Side chains at the interface between a nanobody and a U-box domain

The target is a eukaryotic U-box domain-containing protein, possibly just one domain of it: EVPDEYTCPITHELMTDPVLATDGHTYERTAIERWLQRRATSPKSGLALESTMLFPNHILRRIILEWKEMR

The binder is a nanobody (VHH) that starts from this sequence: QVQLVESGGGSAQPGGSLRLSCAVSGSIFSINTLGWFRQAPGKQRELVARIISKNGKTNYADSVKGRFTISRDNGWNTVYLQSNSLKPEDSAVYYCNVIAKLIGDDDIDPYWGQGTQVTVSS

Computed backbone of the complex, before any changes:
Amino acid sequence: EVPDEYTCPITHELMTDPVLATDGHTYERTAIERWLQRRATSPKSGLALESTMLFPNHILRRIILEWKEMR
Amino acid sequence: QVQLVESGGGSAQPGGSLRLSCAVSGSIFSINTLGWFRQAPGKQRELVARIISKNGKTNYADSVKGRFTISRDNGWNTVYLQSNSLKPEDSAVYYCNVIAKLIGDDDIDPYWGQGTQVTVSS
Repeated sequence: EVPDEYTCPITHELMTDPVLATDGHTYERTAIERWLQRRATSPKSGLALESTMLFPNHILRRIILEWKEMR
Repeated sequence: QVQLVESGGGSAQPGGSLRLSCAVSGSIFSINTLGWFRQAPGKQRELVARIISKNGKTNYADSVKGRFTISRDNGWNTVYLQSNSLKPEDSAVYYCNVIAKLIGDDDIDPYWGQGTQVTVSS
């Protein structure tokens, strides 16, 4: 079973390219980019984001890859 | 299109209870989350509770943990908020929210109800 921490809050699927948004939460890049094209709000809180900038979450990506290798 | 219809709001005394309901209908392919938000005068809208459709897990705002319970009807997409031990600080307009994908649409989007007023006397 996929741990919740490794799933995107928008899609609830395992992330392959996790990115951190300014709300402090990590999302699948493609999902949050499409979300932000339509609205600049947090998918988790519904509140306006201070910025639409996204930052790769390299630590989480590594953790997910290691988890996938362990099966 | 999606329709969200809230009901069950009203007035309560401190320590009382209200049960909010939200009926969700429309051309929905899948629902990712169902939830309740609230907005008091002069404040930003805030999450109260949500349930993840895929696994049934719930999230609550710290301010309502132990007092509020979110649940859903397995048949129709109806979401409930059982609001116990109400405080004056819980007074707000409560909004039903779903994050969903519509039939014929590739995007996952939020949808909101019109809101139902909850007033807890001081």

The target site comprises Asp4, Arg34, Trp35 and Arg38 in helices, together with loop residues Pro9, Ile10, His12, Glu13, Arg39 and Ser42 through Leu47. All structures and binding outcomes here are predictions, with no affinity measurements behind them. Residues are numbered sequentially along each chain, without an antibody numbering scheme. Every replacement is in the binder, and each candidate is made from and compared with the parent sequence, meaning the best design so far.

The first candidate carries K57R in CDR2 and I108R and P110K in CDR3. Lys57 forms a salt bridge with target Asp4. Ile108 packs against target Ile10 and Thr11 and hydrogen-bonds through its backbone to Arg38, while Pro110 rests on target Trp35 and Arg39. Predicted affinity is much lower, and no reliable pose emerges. Trading two nonpolar side chains for positive charges near the target's arginines is a plausible cause, although the three effects cannot be separated.

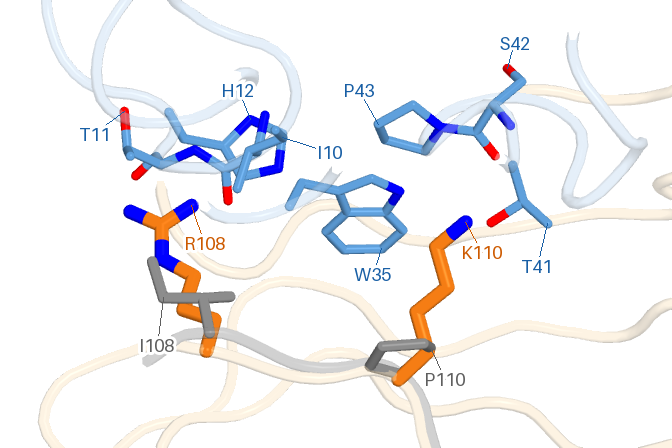
I108R and P110K laid onto the parent's pose near target Ile10, Thr11 and Trp35, with old side chains gray, new ones orange and target residues blue. In every panel, a dashed line is a polar contact in that particular model; the description keeps to bonds found in a majority of the models.

The next candidate makes P110L alone, replacing the proline that touches target Trp35 and Arg39. The modelled interface deteriorates sharply, leaving no dependable placement. Leucine is also nonpolar, so in this background the difficulty may be its shape or the loss of proline's restraint on the loop.

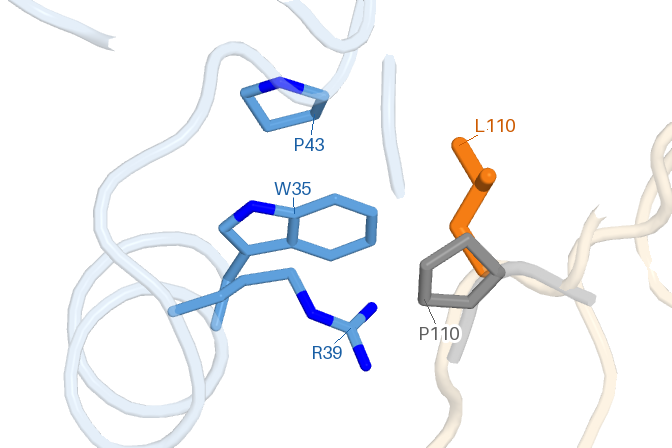
P110L with target Trp35, Arg39 and Pro43.

D109G removes the CDR3 side chain that forms salt bridges with target Arg38 and Arg39. This candidate is predicted to bind far worse, and its position on the target is uncertain. Glycine offers no charge to pair with the arginines and makes the backbone more flexible, and both probably matter.

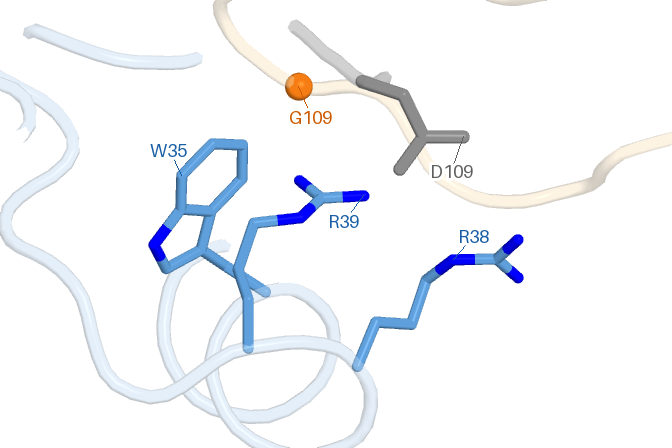
D109G with target Trp35, Arg38 and Arg39.

P110A puts a small side chain in place of the proline ring lying against target Trp35 and Arg39. It is expected to reduce affinity greatly, with no trustworthy pose. Since both a smaller and a larger residue fare badly here, the starting interface may depend on proline's particular geometry.

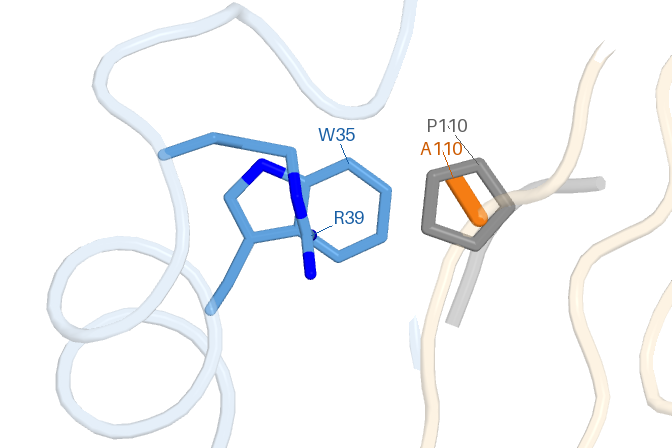
P110A with target Trp35 and Arg39.

I108A shortens the side chain that packs against target Ile10 and Thr11. Predicted affinity is again much lower, and the complex is poorly defined. Alanine can still make backbone hydrogen bonds, so the likelier loss is isoleucine's nonpolar bulk.

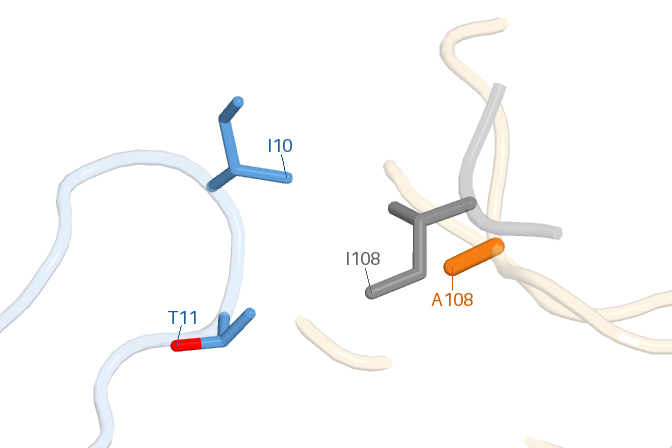
I108A with target Ile10 and Thr11.

Another candidate combines I99Q and P110L in CDR3. Both Ile99 and Pro110 pack against target Trp35, and the proline also touches Arg39. The modelled interface improves, and this becomes the parent sequence. Gln99 hydrogen-bonds to target His12 and the backbone of Pro9, while Leu110 packs against Trp35 and Pro43. Binder Asn32 and Trp112 gain contacts with target His12 and Ser45, respectively, while binder Ile52 loses His12 and Ile108 loses Thr11.

Because P110L alone is so unfavorable, Gln99 is what makes the difference in the leucine background, perhaps by anchoring the loop through its hydrogen bonds. A replacement's effect can depend on the residues around it.

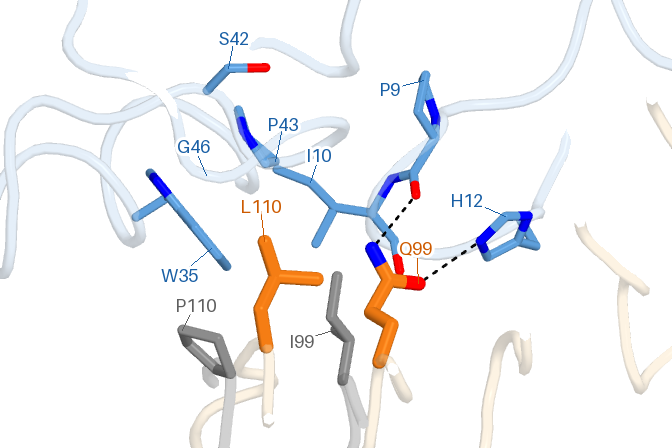
I99Q and P110L with target Pro9, His12, Trp35 and Pro43.

D106E lengthens an acidic CDR3 side chain that only grazes target Arg34. Predicted affinity is essentially unchanged, and the parent sequence stays. The glutamate makes equally marginal contact, so its extra reach appears to add little here.

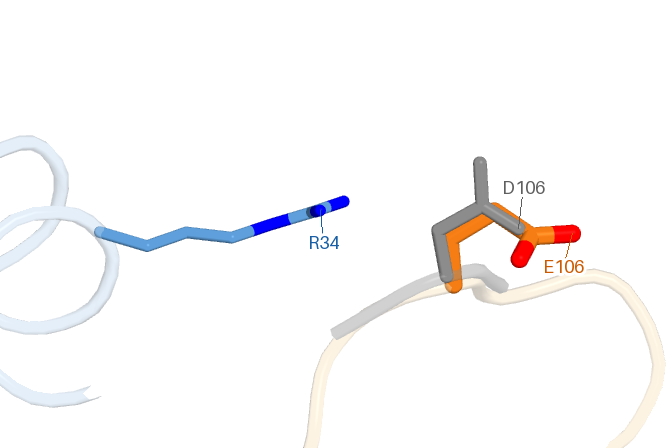
D106E with target Arg34.

The following candidate joins K57N, I103S and D106E. In the current parent, Lys57 forms salt bridges with target Glu1 and Asp4, Ile103 in CDR3 has no stable target contact, and Asp106 just brushes target Arg34. The combination is predicted to bind better and is carried forward. Asn57 packs against Asp4 and hydrogen-bonds to it, Ser103 makes no stable contact, and Glu106 now forms a salt bridge with Arg34. That bridge may help, but D106E is neutral by itself, and no single replacement can take the credit.

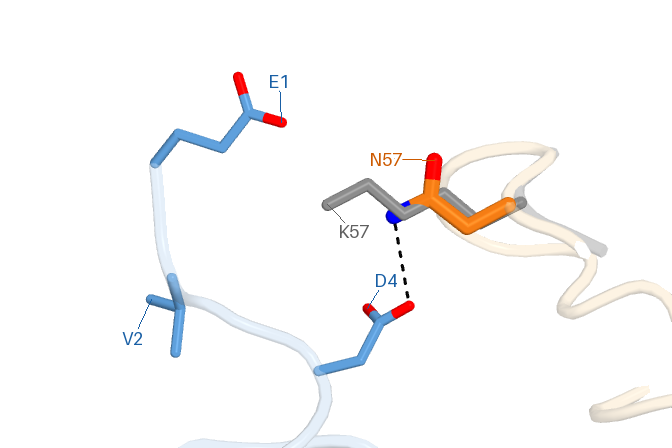
K57N with target Glu1, Val2 and Asp4.

S53T adds a methyl group to a CDR2 residue with no lasting target contact. Predicted affinity is higher, and the candidate becomes the parent sequence. Thr53 also lacks a lasting contact, so the contacts do not explain the gain. The branched side chain might steady the loop that presents binder Lys54 and Asn55.

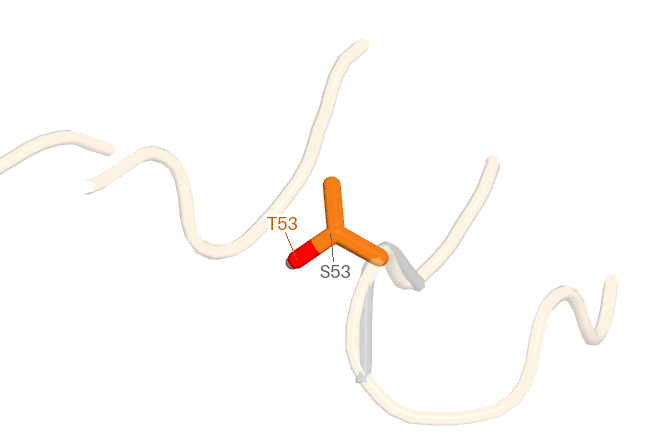
S53T, with no target residue close enough to be drawn.

Next come R50E, D107S and D109N together. Arg50 in CDR2 hydrogen-bonds to the backbone of target Lys44, though it also lies near that residue's positive charge. Asp107 forms salt bridges with target Arg34 and Arg38, and Asp109 with Arg38 and Arg39. The modelled interface deteriorates severely, and no credible pose remains. Any relief of repulsion near Lys44 is probably outweighed by losing the arginine's hydrogen bond and both charges facing the target's arginine cluster.

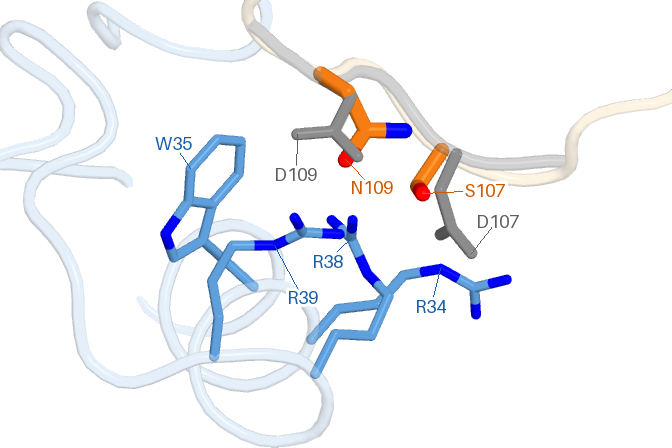
D107S and D109N laid onto the parent's pose, with target Arg34, Trp35, Arg38 and Arg39.

T33H, K54H and D109M span all three CDRs. Thr33 packs against target His12, Lys54 hydrogen-bonds to the His12 backbone and pairs with target Glu13, and Asp109 pairs with target Arg38 and Arg39. The set is expected to reduce affinity greatly and cannot be placed with confidence. Removing Asp109 fits the earlier glycine result, though the two histidines may contribute.

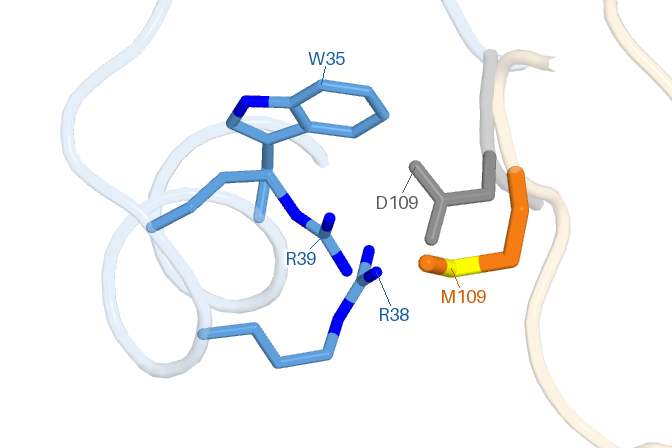
D109M laid onto the parent's pose, with target Trp35, Arg38 and Arg39.

K54T, E106D and D107E replace the lysine that engages target His12 and Glu13, the glutamate paired with Arg34, and the aspartate paired with Arg34 and Arg38. This candidate is predicted to bind much worse, again without a reliable pose. CDR3 keeps its net charge, so the cause could be misplaced carboxylates, the missing lysine, or both.

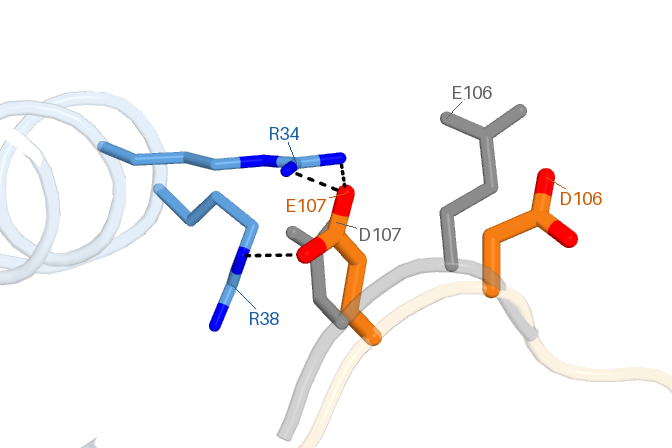
E106D and D107E with target Arg34 and Arg38.

L110M exchanges the leucine on target Trp35 and Pro43 for an unbranched, more flexible side chain. Predicted affinity is far lower. Met110 touches the same residues, but binder Arg45 and Trp112, both in the framework, lose their contacts with target Ser45. Methionine may seat the binder differently against that loop, suggesting that shape matters here as well as nonpolar character.

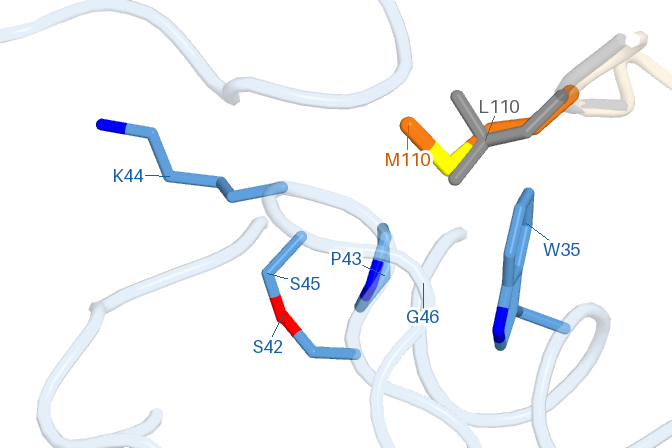
L110M with target Trp35 and Ser42 through Gly46.

N57R and D107Y replace the asparagine hydrogen-bonded to target Asp4 and the aspartate bridging target Arg34 and Arg38. The modelled interface deteriorates greatly, with no well-supported arrangement. Arginine could in principle pair with Asp4, so the bulky, uncharged tyrosine is the stronger suspect, although neither replacement is isolated.

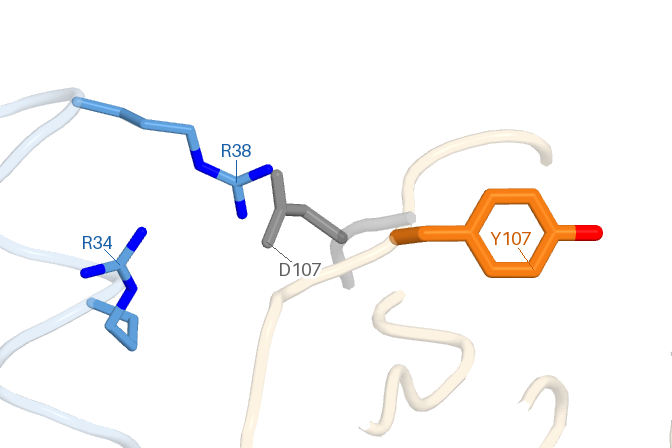
D107Y with target Arg34 and Arg38.

N57Y alone puts an aromatic ring where asparagine packs against and hydrogen-bonds to target Asp4. It is expected to reduce affinity. Tyr57 keeps the packing but loses the hydrogen bond, and binder Asn55 loses its own bond to Asp4. The ring probably disturbs a polar arrangement that suits compact side chains.

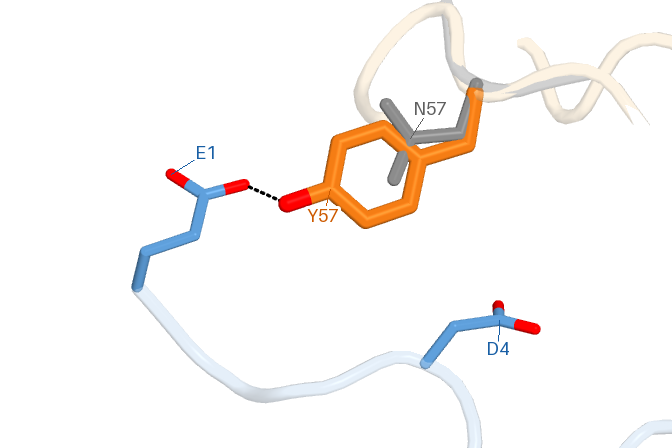
N57Y with target Glu1 and Asp4.

T33N and D107E alter the threonine lying against target His12 and the aspartate paired with target Arg34 and Arg38. The candidate is predicted to bind far worse. Asn33 gains a hydrogen bond to His12, while Glu107 touches both arginines but forms a salt bridge only with Arg34. Binder Glu106 loses its bridge to Arg34, and Ile108 loses its packing on target Ile10. The longer acid may push CDR3 out of position, though a role for Asn33 cannot be excluded.

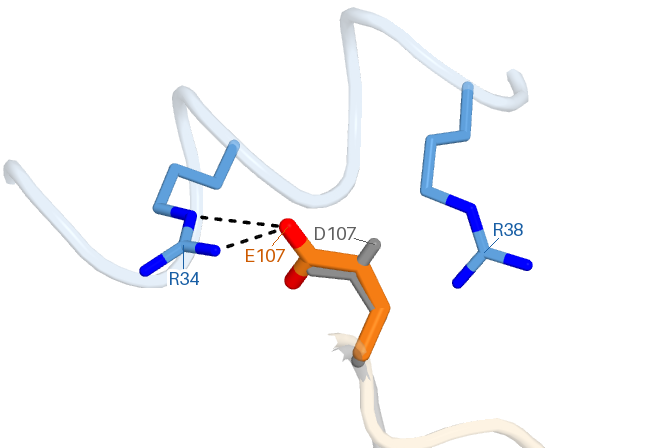
D107E with target Arg34 and Arg38.

S30R, N57K and L110P change a CDR1 serine with no stable target contact, the asparagine bonded to target Asp4, and the leucine on target Trp35 and Pro43. Predicted affinity is lower. Arg30 finds no stable partner, while Lys57 regains its salt bridge to Asp4 and Pro110 its packing on Trp35 and Arg39.

Binder Gln99 gains contacts with target Trp35 and the Pro43 backbone, Ile108 regains Thr11, and Arg50 is no longer near the charge of Lys44. However, binder Asn32 loses its packing on target His12, and Arg45 its bond to Ser45. The fit seems to shift unfavorably despite the added contacts, and no one replacement can be blamed.

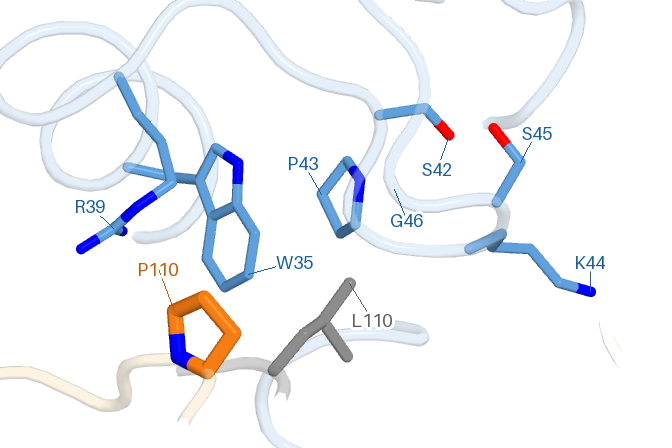
L110P with target Trp35, Arg39 and Ser42 through Gly46.

K54S shortens the lysine that hydrogen-bonds to the backbone of target His12 and forms a salt bridge with Glu13. The modelled interface deteriorates. Ser54 keeps no stable target contact, which suggests that this position needs lysine's reach and positive charge.

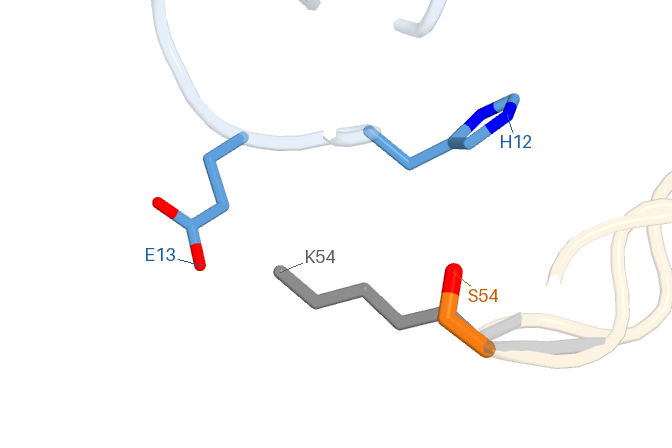
K54S with target His12 and Glu13.

The best design overall carries S53T, K57N, I99Q, I103S, D106E and P110L. It is predicted to bind far better than the starting nanobody, with moderate confidence in the modelled interface.

Its sequence is: QVQLVESGGGSAQPGGSLRLSCAVSGSIFSINTLGWFRQAPGKQRELVARIITKNGNTNYADSVKGRFTISRDNGWNTVYLQSNSLKPEDSAVYYCNVQAKLSGDEDIDLYWGQGTQVTVSS

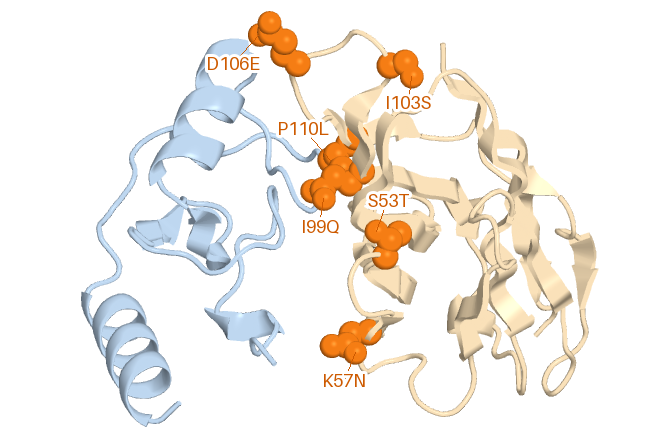
The final complex, with the target pale blue, the binder pale orange and side chains that differ from the start shown as orange spheres.

The predictions favor a binder that meets target Arg34, Arg38 and Arg39 with well-placed acids, chiefly Asp107 and Asp109, joined by Glu106. Between the aspartates, they favor the nonpolar bulk of Ile108 against target Ile10. Leu110 suits target Trp35 and Pro43 when accompanied by Gln99, whose amide reaches Pro9 and His12. Binder Asn32 and Thr33 also rest on His12, and framework residues meet target Ser45 and Leu47.

In CDR2, the predictions favor Lys54 for target His12 and Glu13, compact polar residues at 55 and 57 for Asp4, and threonine at 53 despite its lack of direct contact. They argue against removing the charge at 109, shrinking Ile108 or Lys54, and using tyrosine at 57 or methionine at 110. On the weaker evidence of combined replacements, they also argue against neutralizing or lengthening Asp107 and against positive charges at 108 and 110.